Designing a minibinder against cytidylate kinase

The target is cytidylate kinase from Mesomycoplasma hyopneumoniae.

Target sequence: MPFKKINIAIDGPSGVGKSTIAKQIANKFNYLFINTGSLYRAIAFFCQKNQISITSERKMIKHLPPNFLSLDFEGNVWLQNQNVSNLLRNDLISKNAAIIAQYPQIRKIVTEILQSFQKNHKGIIMEGRDTTYNVMPDADLKIFLWADAETRAKRRLKQNTFLNLETDFQEILKAIEHRDYLDMTRKTNPLKKTVDSIFLDTTNFTRDQIVSQISKLVFRKIGQFSLEI

Starting binder sequence: HLTFKEAFVEAFIKLQAATYENLAEMIVTSHETVSEALKYADPAYEGFFEMFELFLETAPGMSKDDIVDQLYELVRELMLVEEAL

Modelled complex:
């Protein structure tokens, strides 16, 4: 029997490497890392195919049928009965997707698809700031990644130096601390550690060491499900 | 013409400064800039370019802060490619 798959949600502040860690875990366990941009691109493609103007959110929403867009277990994007996953890579679709992603009701449609998908599927991983309680509230493993602001500022300074962007450490640190404050204190979907998430301090660990620690948590969670049969 | 790194830095600056109103334009022009540089670049950059393209596909759904976070994840990957060359 193959191992039972679980759903994983990872939240954390800017600069902890959430995306890289999530992608490495997805690759290791053959889990689906959700590409939300593909959903916006599929909506843009649908509008293009059906000659629906995207210049007005109101007009656009009026012409979108219910349940026109879905994901499958392999991460394919479906418009009604057509797998459109390979049709979404072109410049016009990218441009139109960027336009419609600004629309609050389009963003709501995408969020609701993701919430429904995670409720009905296993073996997916997502990362963000509100993933553990808003986007994937039913995730089997919830992780809150952390590193102190000084460590994140040191990483950012090294990256800025590589880019030939001259910025001093104290300005980077202030910007990071300010962003943390805004993320944690905003009224809508703030960055917060929920009671059911595991706090993982990455300050003194390499990316590979963190991936190894998360991998152990994944195996432990899978083992708990096996014992509960 | 620009080296691959120079082209990516130009794209980085545009995308980091992008507003809600001009993000679509910045995606298209950044893709054009980096794609053109790839034609003259070491083949080792091809894997990175695929990651950059995937980022551009996903950016329309991201907050400004998430776009910046993803751009810095790309910087880490480019640093690894450059170190290996």
């Amino acid at each position: 029997m193959p191992f039972k798959k679980i759903n994983i949600a990872i939240d954390g502040p800017s600069g902890v490497g959430k995306s890289t860690i999530a992608k490495q875990i997805a690759n290791k366990f053959n889990y689906l890392f959700i590409n939300t941009g593909s959903l916006y691109r599929a909506i843009a493609f649908f509008c293009q195919k059906n000659q629906i103007s995207i210049t007005s959110e109101r007009k656009m929403i009026k012409h979108l049928p219910p349940n026109f867009l879905s994901l499958d277990f392999e991460g394919n994007v479906w418009l009604q009965n057509q797998n459109v996953s390979n049709l979404l890579r072109n410049d016009l679709i990218s441009k139109n997707a960027a336009i419609i992603a600004q629309y609050p009701q389009i963003r709501k449609i995408v969020t609701e698809i993701l919430q429904s998908f995670q409720k009905n599927h296993k073996g997916i991983i997502m990362e963000g700031r509100d993933t553990t309680y808003n986007v994937m509230p039913d995730a089997d493993l919830k992780i809150f990644l952390w590193a102190d602001a000084e460590t994140r500022a040191k990483r950012r300074l090294k990256q800025n130096t590589f880019l030939n962007l001259e910025t001093d450490f104290q300005e980077i640190l202030k910007a990071i601390e300010h962003r943390d404050y805004l993320d944690m204190t905003r009224k809508t979907n703030p960055l917060k550690k929920t009671v059911d998430s595991i706090f993982l301090d990455t300050t003194n660990f390499t990316r590979d060491q963190i991936v190894s620690q998360i991998s152990k948590l994944v195996f432990r969670k899978i083992g708990q499900f096996s014992l509960e049969i | 013409h620009l080296t691959f790194k120079e082209a990516f830095v130009e794209a980085f600056i545009k995308l980091q400064a992008a507003t809600y109103e001009n993000l679509a334009e910045m995606i298209v022009t950044s893709h054009e800039t980096v794609s053109e540089a790839l034609k003259y670049a070491d083949p080792a950059y091809e894997g990175f370019f695929e990651m950059f393209e995937l980022f551009l596909e996903t950016a329309p759904g991201m907050s400004k802060d998430d776009i910046v976070d993803q751009l810095y994840e790309l910087v880490r990957e480019l640093m690894l490619v450059e170190e290996a060359l």

Nothing here is measured: all structures and effects on binding are computed predictions.

1. In the binder's third helix, Glu57 touches target Arg41 and forms a salt bridge with Arg89, while Pro60 rests on target Ala97 and Ala98. True or false: changing glutamate 57 to tryptophan and proline 60 to tyrosine would favor binding. False; predicted binding is far weaker, and the starting design remains the current lead. The candidate cannot be placed reliably on the target. Two bulky rings may crowd this surface, though neither can be blamed alone.

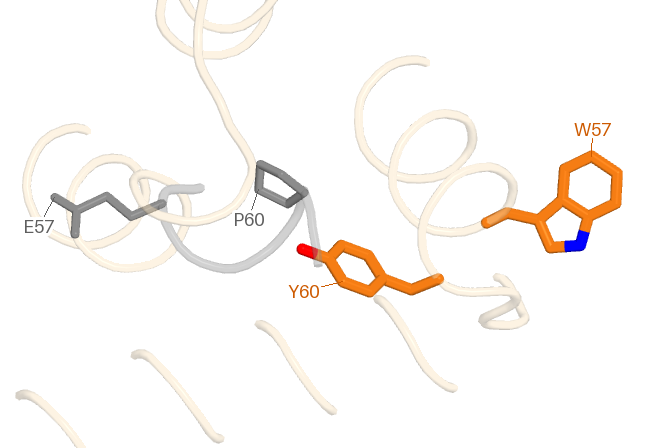
Glutamate 57 to tryptophan and proline 60 to tyrosine, with the old binder overlaid on the new pose; old side chains are gray, new ones orange and target residues, wherever drawn, blue. Throughout, dashed lines are the polar contacts of just the one model drawn; the text counts only contacts that most of the models share.

2. Lys5, in the binder's first helix, hydrogen-bonds to the backbone of target Phe162. Asp69, in the fourth, bonds to target Ser14 and pairs with Arg129 and Arg179. Does changing lysine 5 to tryptophan and aspartate 69 to histidine favor binding or disfavor it? It strongly disfavors predicted binding, and both are dropped. No dependable pose emerges. Losing the negative charge between two arginines is a plausible cause, but the tryptophan may contribute.

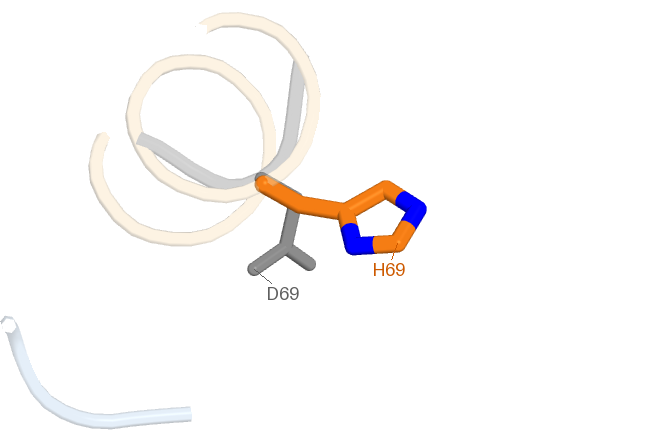
Aspartate 69 to histidine, with the old binder overlaid on the new pose.

3. Tyr20, in the binder's second helix, leans against target Gln102. Is the tyrosine 20 to valine candidate predicted to bind more strongly? No, it appears to bind far more weakly, and the current lead stands. Its placement is too uncertain for contacts to explain why.

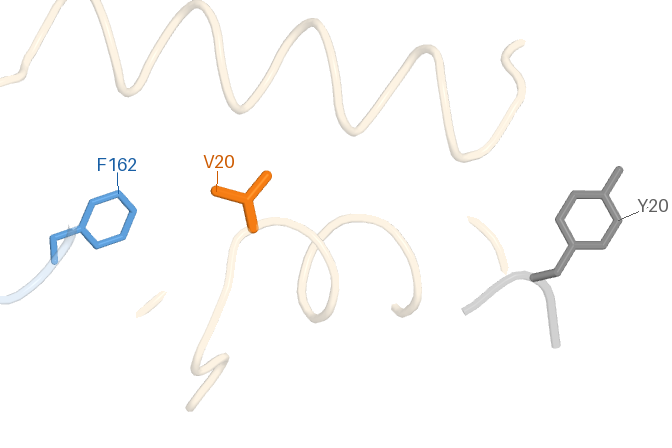
Tyrosine 20 to valine, with the old binder overlaid on the new pose and target Phe162 drawn.

4. Shortening glutamate 57 to aspartate keeps the binder's charge beside target Arg41 and Arg89. Can you tell whether this candidate loses or gains affinity? Neither is predicted, so glutamate stays. Asp57 keeps the salt bridge but no longer touches Arg41, and binder Glu53 also pairs with Arg89. Either acid seems able to serve here.

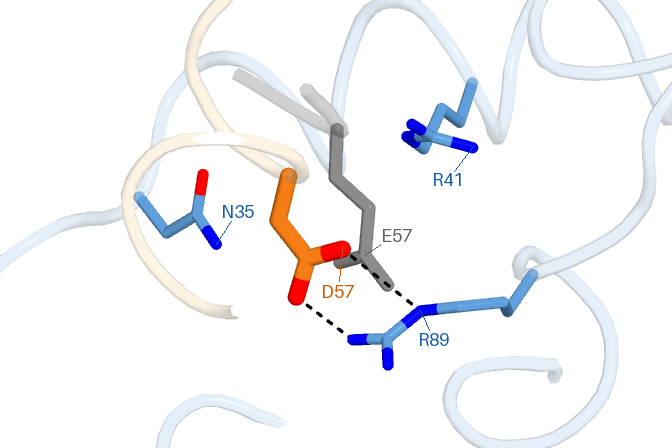
Glutamate 57 to aspartate, with target Asn35, Arg41 and Arg89.

5. Leu54, in the binder's third helix, only grazes target Asn35. Is binding lower or higher after changing leucine 54 to glutamate? Higher, by prediction, and this becomes the current lead. Glu54 forms a salt bridge with target Lys23, so the gain probably comes from replacing an underused hydrophobic group with a complementary charge.

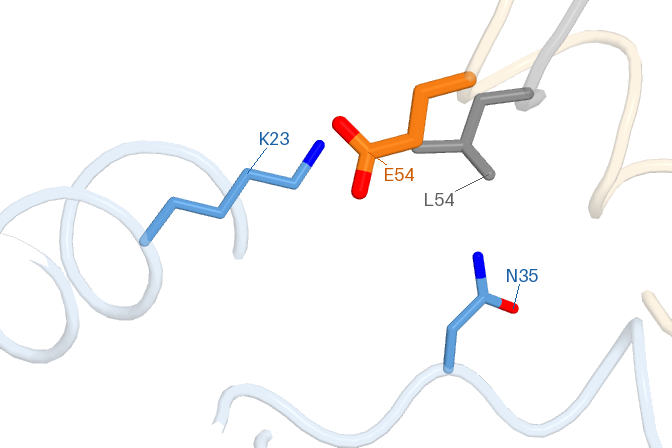
Leucine 54 to glutamate, with target Lys23 and Asn35.

6. Val9, in the binder's first helix, touches target Leu163. Tyr72, in the fourth, lies against target Arg156, Gln159 and Asn160, hydrogen-bonding to the last. True or false: valine 9 to isoleucine with tyrosine 72 to glutamate would favor binding. False; modelled binding is far weaker, and neither is kept. Ile9 still meets Leu163, while Glu72 pairs with Arg156 but loses Asn160 and the close fit against Gln159. The new salt bridge may be poor compensation, although the pair does not isolate the cause.

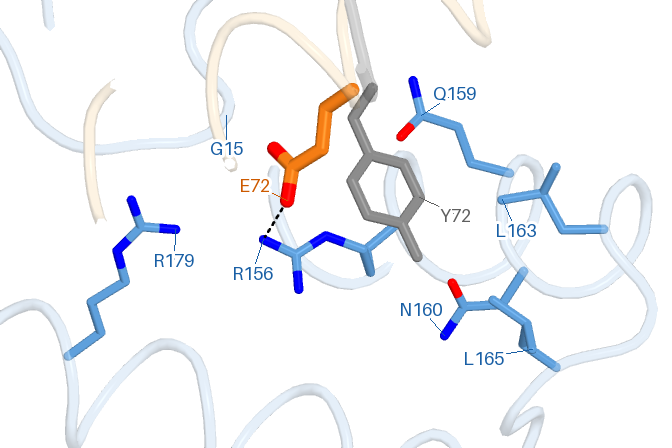
Tyrosine 72 to glutamate, with target residues including Arg156, Gln159 and Asn160.

7. Glu73, in the binder's fourth helix, sits by target Gly17 and hydrogen-bonds to the backbone of Ser19 and Thr20. Does glutamate 73 to glutamine favor binding or disfavor it? It disfavors predicted binding, so glutamate stays. Gln73 keeps the same contacts, but binder Asp66 and Asp69 lose their salt bridges to target Arg179. Backbone NH groups at the start of a helix often welcome an anion, which may explain why a neutral amide does less well.

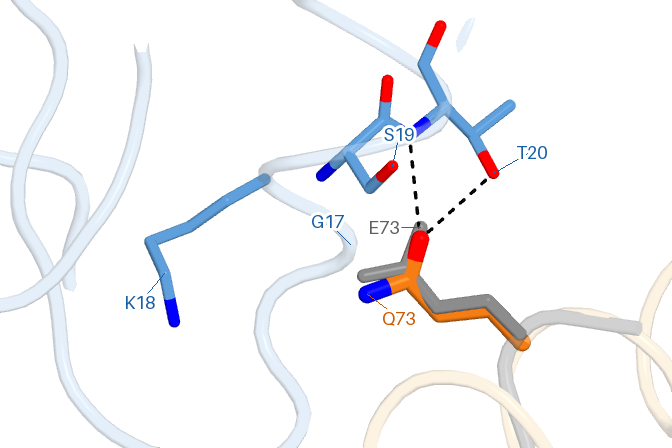
Glutamate 73 to glutamine, with target Gly17, Lys18, Ser19 and Thr20.

8. Binder Glu57 pairs with target Arg89, and binder Tyr72 spans target Arg156, Gln159 and Asn160. Is a candidate with glutamate 57 to tyrosine and tyrosine 72 to serine predicted to bind more strongly? No, it appears comparable and is not adopted. Tyr57 spreads over target Asn35, Arg41, Leu88 and Arg89 and bonds to Ser38. Ser72 bonds to target Gln159 but lacks the ring's packing. A gain at one site may offset a loss at the other, or both may be neutral.

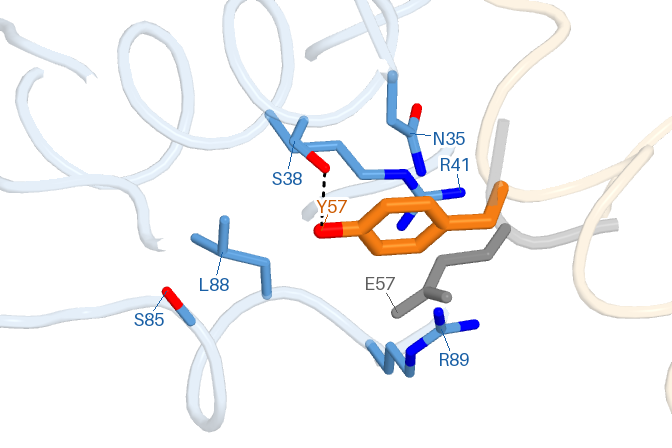
Glutamate 57 to tyrosine, with target residues including Ser38, Arg41 and Arg89.

9. In the binder's fourth helix, Asp65 pairs with target Arg179 and Gln70 hydrogen-bonds to target Ser19. Would you say affinity is lost or gained with aspartate 65 to tyrosine and glutamine 70 to threonine? Neither, in the prediction, and the current lead holds. Tyr65 still touches Arg179, with a backbone hydrogen bond in place of the salt bridge, while Thr70 finds no lasting partner. Both original bonds seem dispensable in this combination.

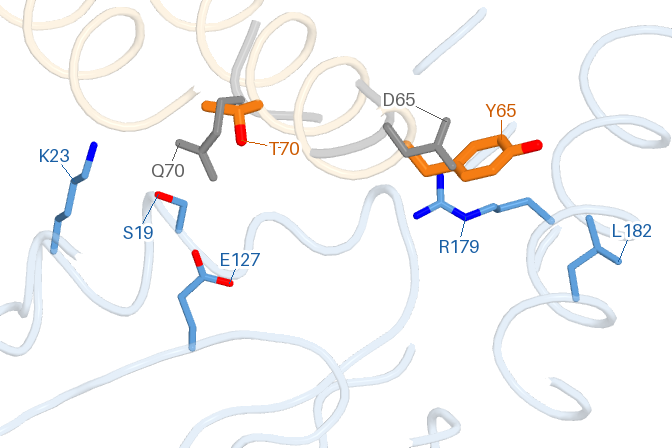
Aspartate 65 to tyrosine and glutamine 70 to threonine, with target residues including Ser19 and Arg179.

10. Arg76, in the binder's fourth helix, lies close to target Arg207. Is binding lower or higher after changing arginine 76 to tryptophan? Computed binding is higher, and the substitution is carried forward. Trp76 rests against Arg207, and the backbone of binder Gly61 gains a hydrogen bond to target Arg107. Relief of repulsion between positive charges is the likely reason, perhaps helped by the ring's contact.

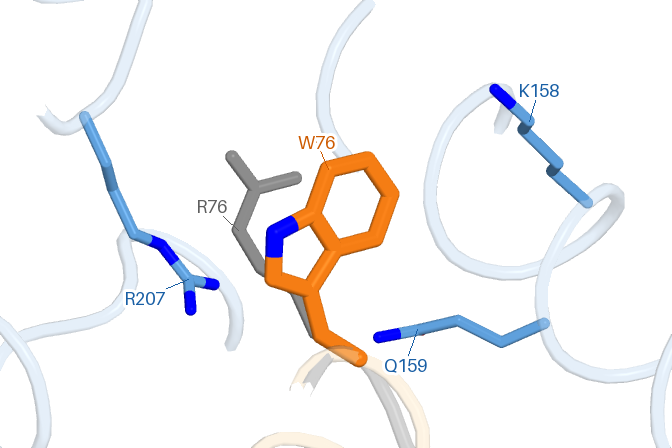
Arginine 76 to tryptophan, with target Lys158, Gln159 and Arg207.

11. Binder Val9 touches target Leu163, whereas Val68, in the binder's fourth helix, has no consistent partner. True or false: valine 9 to arginine with valine 68 to aspartate would favor binding. False; predicted binding is essentially unaffected, and both valines stay. Arg9 bonds to the backbone of target Leu163 and Asn164, and Asp68 pairs with target Arg179. Losses elsewhere, including binder Asp66's salt bridge to target Arg129, may cancel these gains.

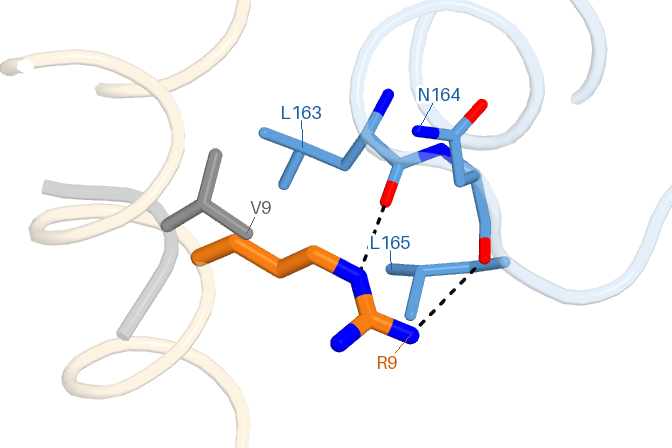
Valine 9 to arginine, with target Leu163, Asn164 and Leu165.

12. Binder Tyr72 still lies along target Arg156, Gln159 and Asn160. Does tyrosine 72 to aspartate favor binding or disfavor it? It heavily disfavors modelled binding, and tyrosine stays. Like glutamate before it, Asp72 pairs with Arg156 but gives up Asn160 and the packing against Gln159. Since the serine candidate holds level, the trouble may be an acid at this site as well as the missing ring.

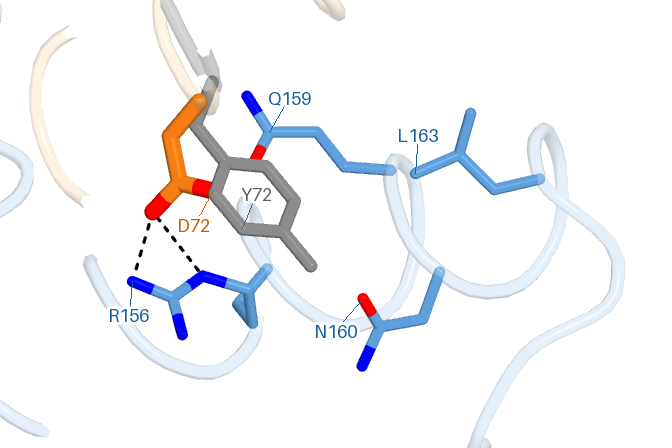
Tyrosine 72 to aspartate, with target Arg156, Gln159, Asn160 and Leu163.

13. Thr58, in the binder's third helix, touches target Asn35, and binder Trp76 meets target Arg207. Is a candidate with threonine 58 to asparagine and tryptophan 76 to aspartate predicted to bind more strongly? Yes, slightly, and it becomes the current lead. Asn58 hydrogen-bonds to Asn35, and Asp76 to target Gln159. Either could supply the gain, and the result suggests that position 76 benefits more from shedding its positive charge than from having a ring.

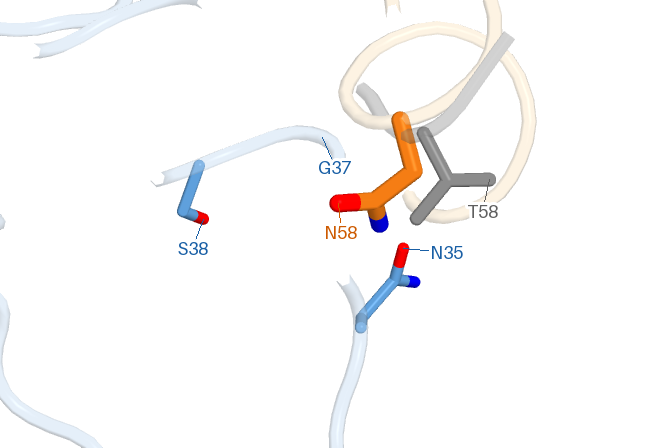
Threonine 58 to asparagine, with target Asn35, Gly37 and Ser38.

14. Gly61, in the binder's third helix, lightly brushes a target patch including Gly37, Tyr40 and Arg107, while binder Tyr72 contacts target Arg156, Gln159 and Asn160. Can you tell whether glycine 61 to tyrosine with tyrosine 72 to glutamine loses or gains affinity? It loses predicted affinity and is set aside. Tyr61 fits against target Gly37, Tyr40, Ala97 and Ala98 and bonds to Arg41, but Gln72 loses Asn160, and binder Ala24 and Val28 lose contacts too. The added bulk may displace the second helix, though either substitution could be responsible.

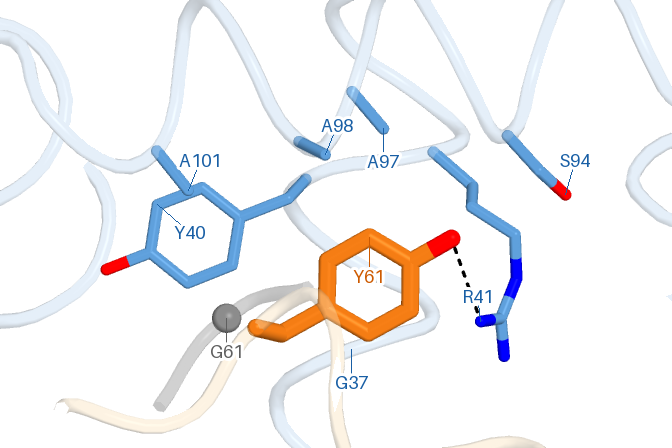
Glycine 61 to tyrosine, with target residues including Gly37, Tyr40, Arg41 and Ala98.

15. In the binder's second helix, Tyr20 touches target Gln102 and Val28 touches target Asp91. Is binding lower or higher after changing tyrosine 20 to valine and valine 28 to lysine? Higher, by prediction, and both join the current lead. Val20 nestles against target Ala98, Ile99 and Gln102, and Lys28 forms a salt bridge with Asp91. Val20 alone does badly in the starting design, so its effect apparently depends on context, whether Lys28 or the substitutions adopted in between.

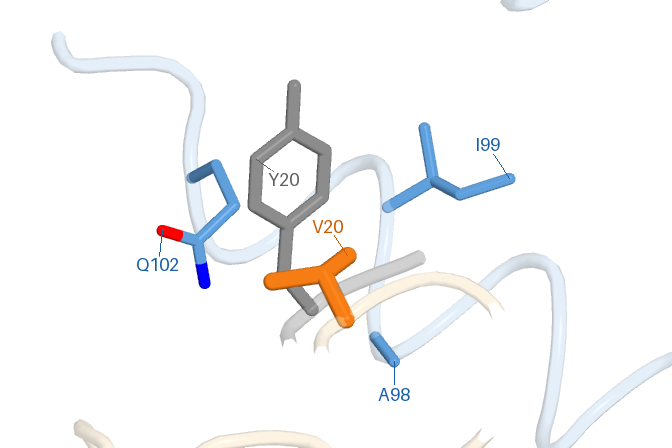
Tyrosine 20 to valine, with target Ala98, Ile99 and Gln102.

16. Leu78, in the binder's fourth helix, lies against target Phe162. True or false: leucine 78 to glutamine would favor binding. False; expected binding is about the same, and leucine stays. Gln78 still touches the ring, suggesting that this contact does not require a strictly hydrophobic side chain.

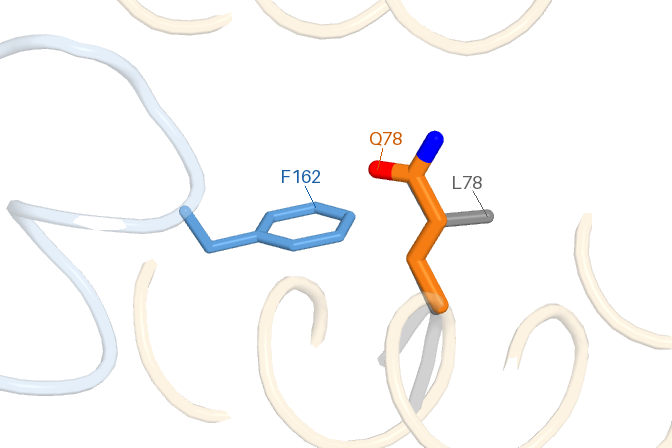
Leucine 78 to glutamine, with target Phe162.

The best design overall is candidate 15, predicted to bind far better than the start. It carries Val20, Lys28, Glu54, Asn58 and Asp76.

Its sequence: HLTFKEAFVEAFIKLQAATVENLAEMIKTSHETVSEALKYADPAYEGFFEMFEEFLENAPGMSKDDIVDQLYELVDELMLVEEAL

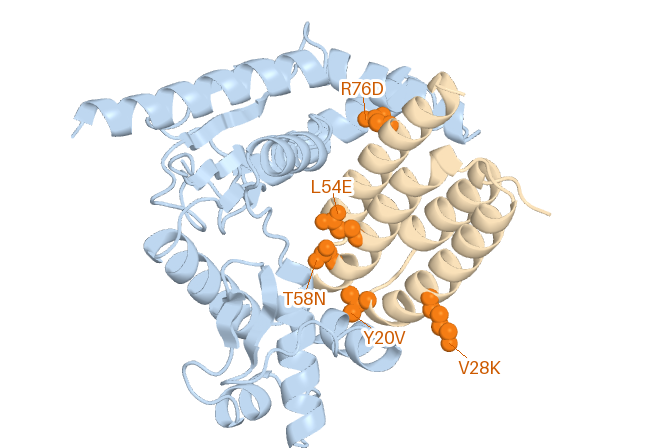
The whole final complex, with the target pale blue, the binder pale orange and side chains that differ from the start as orange spheres.

Against this target, the predictions favor an acidic fourth helix on the binder: Asp69 facing target Ser14, Arg129 and Arg179, and a charged Glu73 at the backbone of target Lys18 to Thr20. Position 72 is the exception. Tyrosine is the best-supported choice there, and acids are to be avoided even though they form a salt bridge. At binder position 76, near target Arg207, designs with tryptophan or aspartate are favored over those with arginine.

Complementary charge also appears useful elsewhere, with glutamate at binder position 54, an acid at 57 facing target Arg89, and lysine at 28 facing target Asp91, the last tested only alongside Val20. Glu54's salt bridge is not among the final design's contacts, so the reason for its benefit remains tentative. Binder Lys5, Val9, Phe12, Val75, Leu78 and Met79 cover target Phe162 and Leu163 with largely nonpolar contacts, though some polar replacements are tolerated.

The predictions also favor keeping binder Pro60 and Gly61 small, although tyrosine at either is tested only with a second substitution. Added contacts do not reliably improve predicted binding, so each needs weighing against what the rest of the interface gives up.